Substitutions in a nanobody against a bacterial cyclophilin-like domain

The target is a bacterial cyclophilin-like domain-containing protein.

Target sequence: MDIRVTLDGRAVEADVNDSPAARDLATLLPLTLELRDFDGTERIGYPPRELTTEGAPAPVAARVGDIAYYVPWGNLALFHRDGPSASADLLVLGHIDAAPDRLAGAGRITIEAAS

Starting nanobody, numbered sequentially along the chain: QVQLVESGGGLVQAGGSLRLSCAASGSISSNNRMGWYRQAPGKERELVAAIINDVTIKYADSVKGRFTISRDNAKNTVYLQMNSLKPEDTAVYYCNFEYLRILDGKYKIDSYWGKGTPVTVSS

Predicted starting complex, target first:
Amino acid sequence: MDIRVTLDGRAVEADVNDSPAARDLATLLPLTLELRDFDGTERIGYPPRELTTEGAPAPVAARVGDIAYYVPWGNLALFHRDGPSASADLLVLGHIDAAPDRLAGAGRITIEAAS
Amino acid sequence: QVQLVESGGGLVQAGGSLRLSCAASGSISSNNRMGWYRQAPGKERELVAAIINDVTIKYADSVKGRFTISRDNAKNTVYLQMNSLKPEDTAVYYCNFEYLRILDGKYKIDSYWGKGTPVTVSS
Repeated sequence: MDIRVTLDGRAVEADVNDSPAARDLATLLPLTLELRDFDGTERIGYPPRELTTEGAPAPVAARVGDIAYYVPWGNLALFHRDGPSASADLLVLGHIDAAPDRLAGAGRITIEAAS
Repeated sequence: QVQLVESGGGLVQAGGSLRLSCAASGSISSNNRMGWYRQAPGKERELVAAIINDVTIKYADSVKGRFTISRDNAKNTVYLQMNSLKPEDTAVYYCNFEYLRILDGKYKIDSYWGKGTPVTVSS
């Protein structure tokens, strides 16, 4: 599905995949999240509710630029370094095409539906 | 090692209030989740409320508007204010503390539990 993303008020190219969790995220748009560091590899924020885990595709490892959802704590994660190995607990939802330094420094993300 | 000490449980009439406290001791990391779970006899333990990284608060639907979770960072203590109590709230209430970290290239949650504090709500 088509989305518009800004990091700290500046637009970046991004997309979400067609997974059930990504479509569930789309029902929450527009969404603005404050981001915090995790492990020096992720910027994380917490949506207002949990996303569905039904029908999730086979797990894949998260890579630089990926937007993912960590099921046990219910957070979105923006990876500015390659993430942990593939796990059913981490659902890759999409990708942000921005330089790793831009991702690592992001304090706020806004996600909107494209018109 | 993290040790958790709950207090504040007891017997209360329906419509009443209780305030639970849970003090955490030991080494505390900044990436943590503190919360309250409850377990009624014959039922599975269920989440009541949690506060994640001091910013995000979650409640079970059954307690929204009646229960309030809060945290005192200086004391490493989490509180649960329980108002408008119902007999259905009768359970043992457990404090929970979790860390999220990366170990051997994988996410790992280290989880600690208190011994529980009984709450009985009479009709």

All structures and binding outcomes here come from prediction, and none has been measured.

Round 1 makes Y107I in the nanobody's CDR3, and predicted binding is sharply reduced. The tyrosine lies against target F38, E42, Y70, P84 and L90 and hydrogen-bonds to E42. With isoleucine, the nanobody cannot be placed reliably on the target, probably because this shorter side chain supplies neither the broad ring nor the hydroxyl.

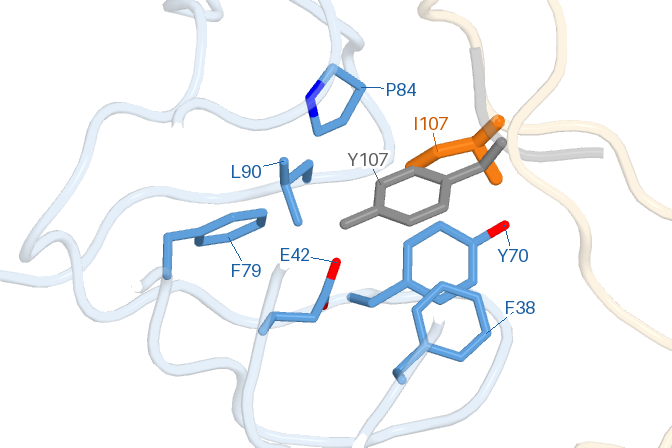
Y107I, with the old side chain gray, the new one orange, and target F38, E42, Y70, F79, P84 and L90 blue. Dashes in these pictures mark polar contacts in a single prediction; only those that persist from model to model count as bonds in the text.

Round 2 tries G105P in CDR3, which ranks far lower than the starting design. The glycine backbone hydrogen-bonds to target S85, whereas the variant has no dependable binding mode. Proline lacks an amide hydrogen and restricts the backbone, and either property could disrupt this pairing.

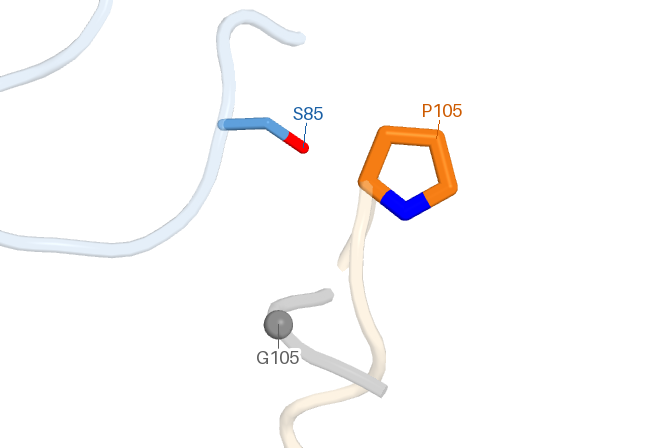
G105P laid onto the earlier design's pose, beside target S85.

In round 3, the CDR3 substitution I102N is strongly disfavored by the calculation. Isoleucine rests on target F38 and D39. Asparagine leaves the complex uncertain, plausibly because a small polar amide is a poor partner for the phenylalanine ring.

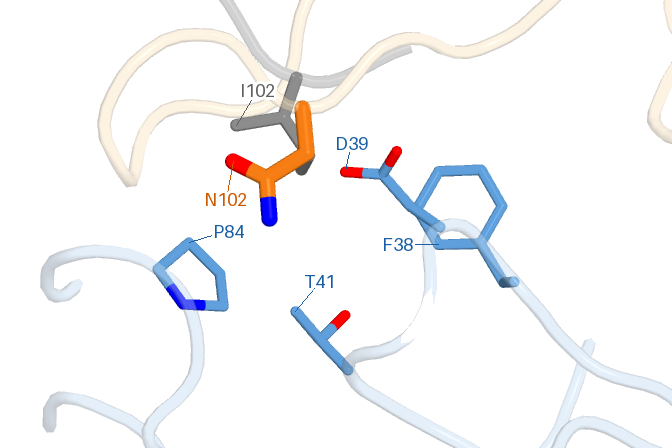
I102N with target F38, D39, T41 and P84.

Round 4 places R33Y in CDR1 and comes out far behind in the prediction. Arginine lies against target W73, and no convincing arrangement emerges with tyrosine. A rigid ring may not fit where a flexible, positively charged chain can settle along the indole.

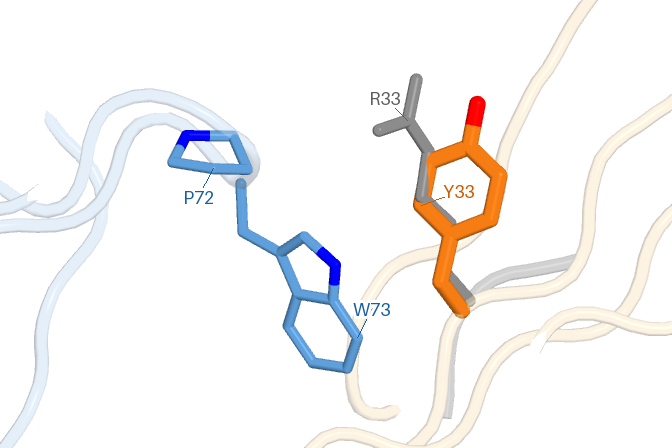
R33Y with target P72 and W73.

Round 5 combines T56V in CDR2 with E98V in CDR3, and the pair is expected to reduce affinity greatly. T56 contacts target Y46, while E98 hydrogen-bonds to target W73. A valine side chain cannot make that bond, but the variant's placement is unreliable and the effects of the two substitutions cannot be separated.

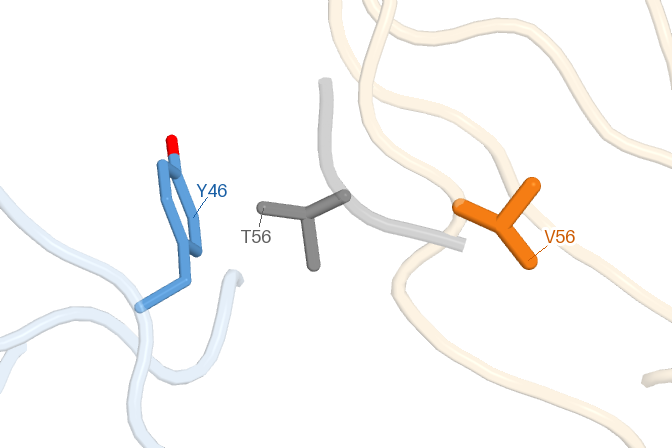
T56V laid onto the earlier design's pose, beside target Y46.

Round 6 tests Y107G in CDR3, which ranks far lower. Glycine removes both the ring that covers the patch around target F38 and Y70 and the hydroxyl that bonds to E42. As with isoleucine, no well-defined complex results, suggesting that the tyrosine is an anchor.

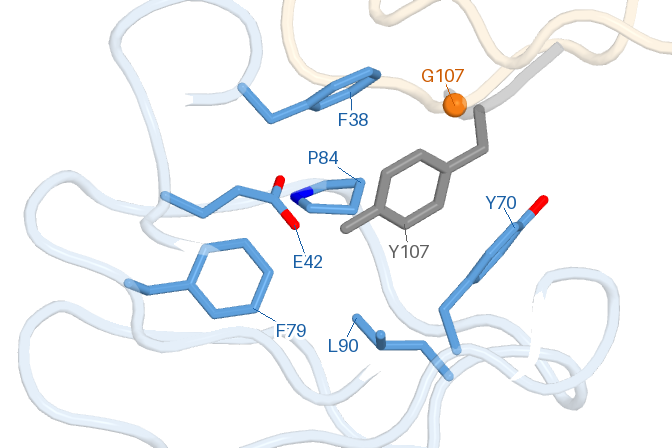
Y107G with target F38, E42, Y70, F79, P84 and L90.

Round 7 makes I102G in CDR3, and predicted binding falls steeply. No side chain remains to meet target F38 and D39, and the nanobody's position becomes uncertain. Together with the asparagine result, this points to a need for nonpolar bulk here.

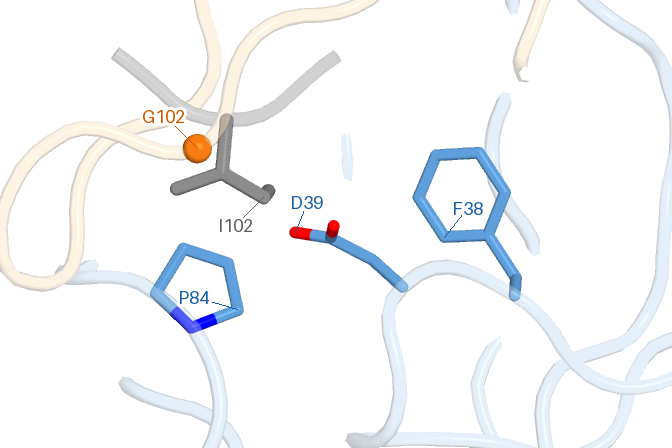
I102G with target F38, D39 and P84.

Round 8 pairs I52Y in CDR2 with I109L in CDR3 and comes out ahead in the prediction. Where I52 touched target Y46 and W73, Y52 meets I44 and W73 and hydrogen-bonds to the backbone of target D37. L109 keeps the contact with target P72 and adds W73. The new bond and fuller enclosure of the tryptophan may both help, though neither substitution can be credited alone. Both are carried into the running best.

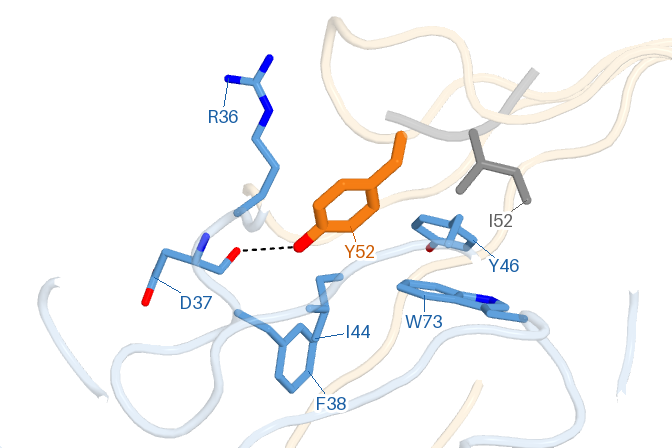
I52Y with target R36, D37, F38, I44, Y46 and W73.

Round 9 introduces N31D in CDR1, leaving predicted binding essentially unchanged. Aspartate sits against target F38 as asparagine did, consistent with their similar size. Nanobody Y52 gains a hydrogen bond to the backbone of target W73 without evident benefit, and the running best keeps N31.

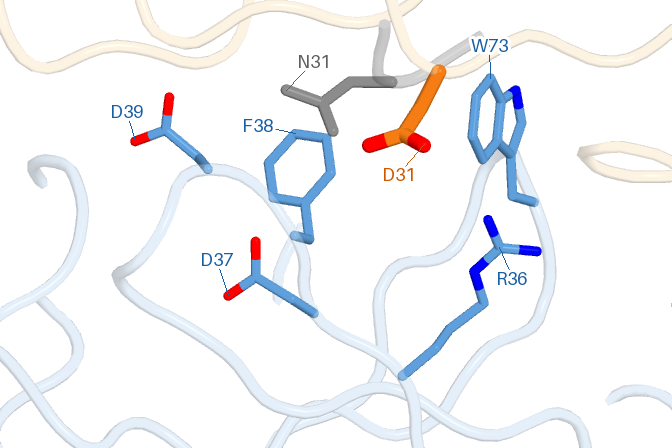
N31D with target R36, D37, F38, D39 and W73.

In round 10, I102Q in CDR3 is disfavored by the calculation. Isoleucine's packing against target F38 and D39 gives way to glancing contacts with D39, T41, G83 and P84. Glutamine has length, but its polar end seems unable to replace the hydrophobic contact with F38.

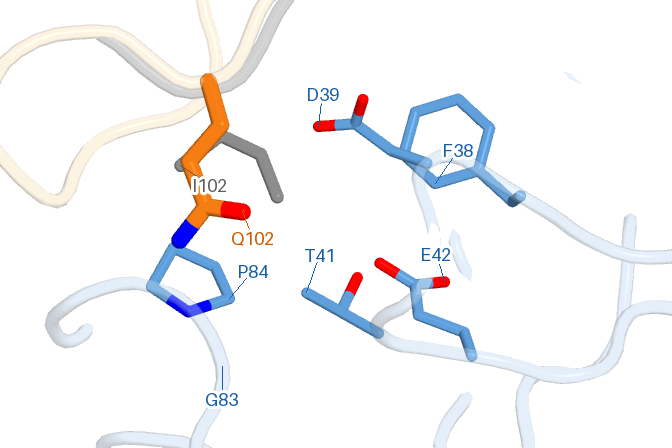
I102Q with target F38, D39, T41, E42, G83 and P84.

Round 11 joins N31L in CDR1 to L109N in CDR3, and the design ranks far lower. Residue 31 loses target F38 and finds no stable partner, while residue 109 loses target P72 and only grazes W73. Packing thins at both sites, so either substitution could be responsible.

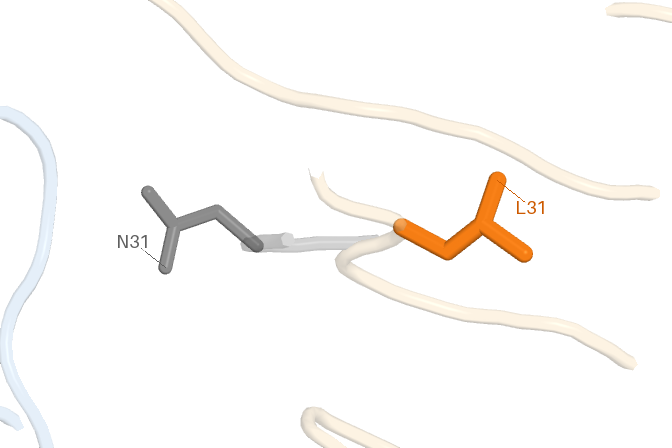
N31L, with the old binder laid onto the new pose and no target residue near enough to draw.

Round 12 makes L100G and L109Y in CDR3, and the result ranks about level with the running best. L100 was nestled against target F38, Y70 and W73, whereas glycine only brushes F38 and D39. Y109 gives up target P72, keeps W73, and both contacts and hydrogen-bonds to Y70. Elsewhere, nanobody N31 and I102 lose target F38, N31 bonds to target D37, and nanobody D54 forms a salt bridge with target R36. The gains may offset the losses, and neither substitution is kept.

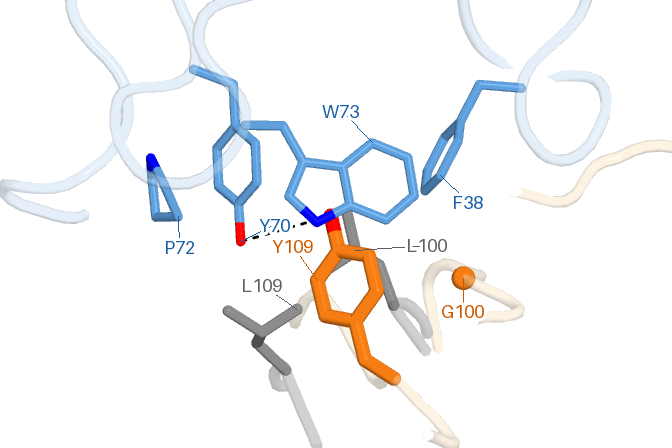
L109Y and L100G with target F38, Y70, P72 and W73.

Round 13 tries Y107E in CDR3, which is expected to reduce affinity severely. The variant yields no trustworthy complex. Glutamate removes the aromatic packing and would put a negative charge near target E42, the tyrosine's hydrogen-bond partner, so repulsion may compound the loss.

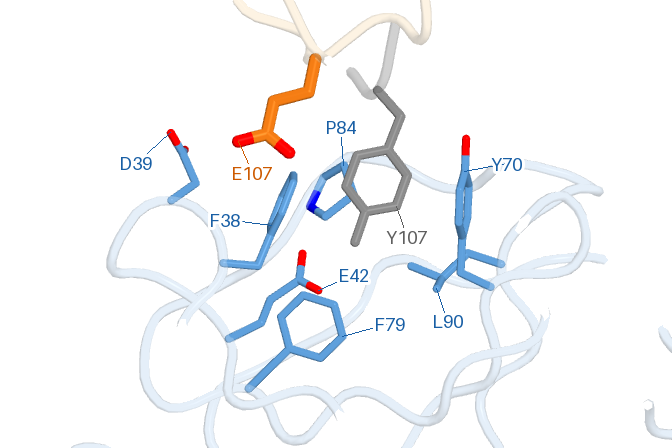
Y107E laid onto the earlier design's pose, with target F38, D39, E42, Y70, F79, P84 and L90.

With G105V in CDR3, round 14 comes out behind in the prediction. Valine preserves glycine's backbone hydrogen bonding to target S85 and adds contact with P84, so the contacts do not explain the result. Both valine and proline may strain a loop shape that glycine adopts easily.

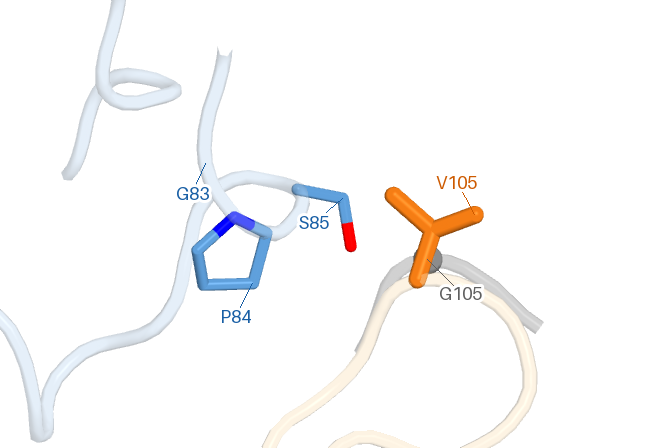
G105V with target G83, P84 and S85.

Round 15 makes R33K in CDR1, and predicted binding is improved. Lysine lies against target W73 as arginine did, and nanobody K58 gains a hydrogen bond to that tryptophan's backbone. Unlike tyrosine, lysine retains charge and flexibility, and its smaller tip may let neighboring residues settle more closely. K33 joins the running best.

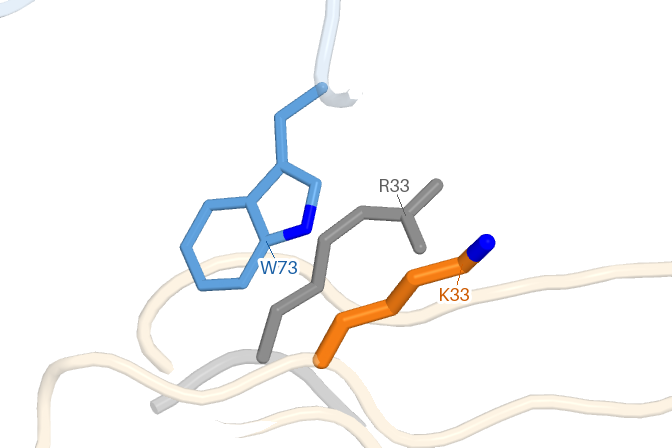
R33K with target W73.

Round 16 tests L100I in CDR3, which ranks lower. Isoleucine still meets target F38, Y70 and W73, but nanobody I102 loses target F38 and nanobody Y107 loses target L90. Branching nearer the backbone may shift the rest of the loop.

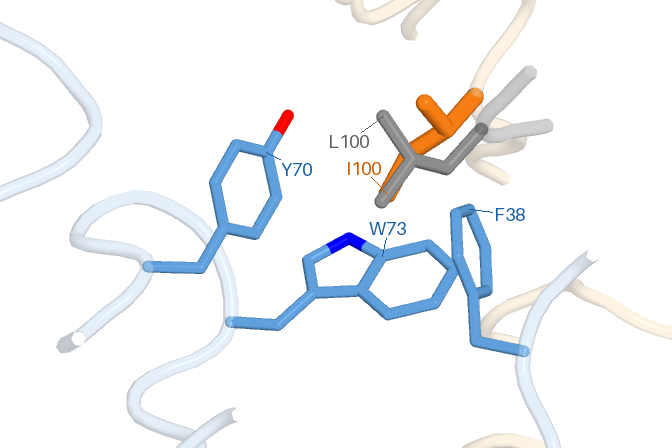
L100I with target F38, Y70 and W73.

In round 17, L100P in CDR3 is heavily disfavored by the calculation. Leucine's fit against target F38, Y70 and W73 gives way to an unresolved binding mode. Since glycine was tolerated here alongside L109Y, proline's backbone constraint may matter in addition to the lost packing.

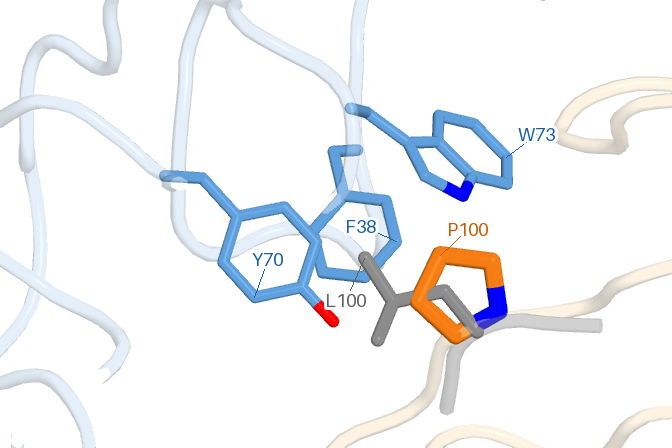
L100P with target F38, Y70 and W73.

Round 18 applies N31D in CDR1 to the running best, and it is expected to enhance affinity. Aspartate keeps asparagine's contact with target F38 and adds a salt bridge to target R36, a likely source of the gain. That bridge did not appear in round 9, when nanobody residue 33 was arginine, so the benefit seems to depend on nearby residues. D31 is kept.

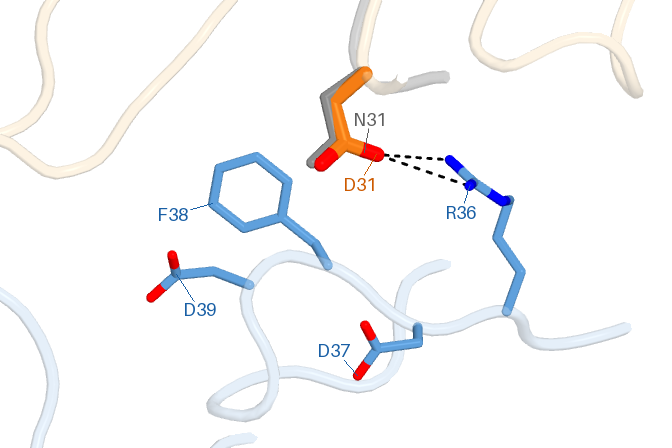
N31D with target R36, D37, F38 and D39.

The overall best carries N31D, R33K, I52Y and I109L. It ranks far higher than the starting nanobody, and its interface is predicted with confidence.

Final sequence: QVQLVESGGGLVQAGGSLRLSCAASGSISSDNKMGWYRQAPGKERELVAAIYNDVTIKYADSVKGRFTISRDNAKNTVYLQMNSLKPEDTAVYYCNFEYLRILDGKYKLDSYWGKGTPVTVSS

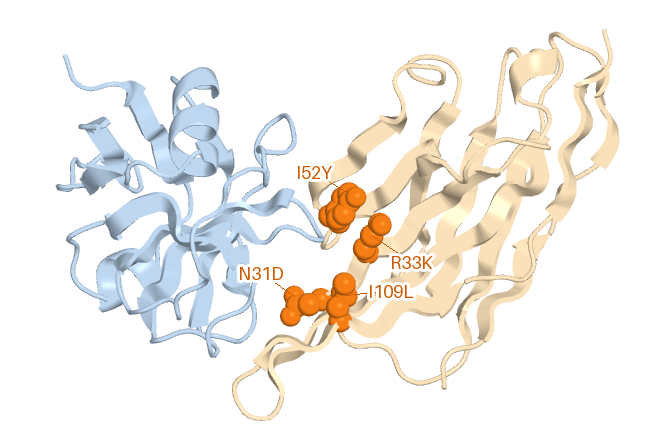
The whole final complex, with the target pale blue, the nanobody pale orange and the side chains that differ from the start as orange spheres.

The predictions favor a binder that covers the target's aromatic F38, Y70 and W73, largely through CDR3. They prefer tyrosine at nanobody position 107 for broad packing and a hydrogen bond to target E42, leucine at 100, nonpolar isoleucine at 102, and glycine at 105, where the backbone pairs with target S85.

Around target W73, the favored design packs K33, Y52 and L109, with hydrogen bonds from E98 and K58, although Y52 and L109 are supported only as a pair. In the final model, nanobody Y52, N53 and T56 also cover target Y46, and the earlier bond from Y52 to target D37 is no longer seen. With lysine at 33, aspartate is preferred at 31, opposite target R36.

The calculation argues against removing the ring at 107, polar residues or glycine at 102, tyrosine at 33, and proline or the tested beta-branched residues at 100 and 105. It also disfavors T56V with E98V, and N31L with L109N.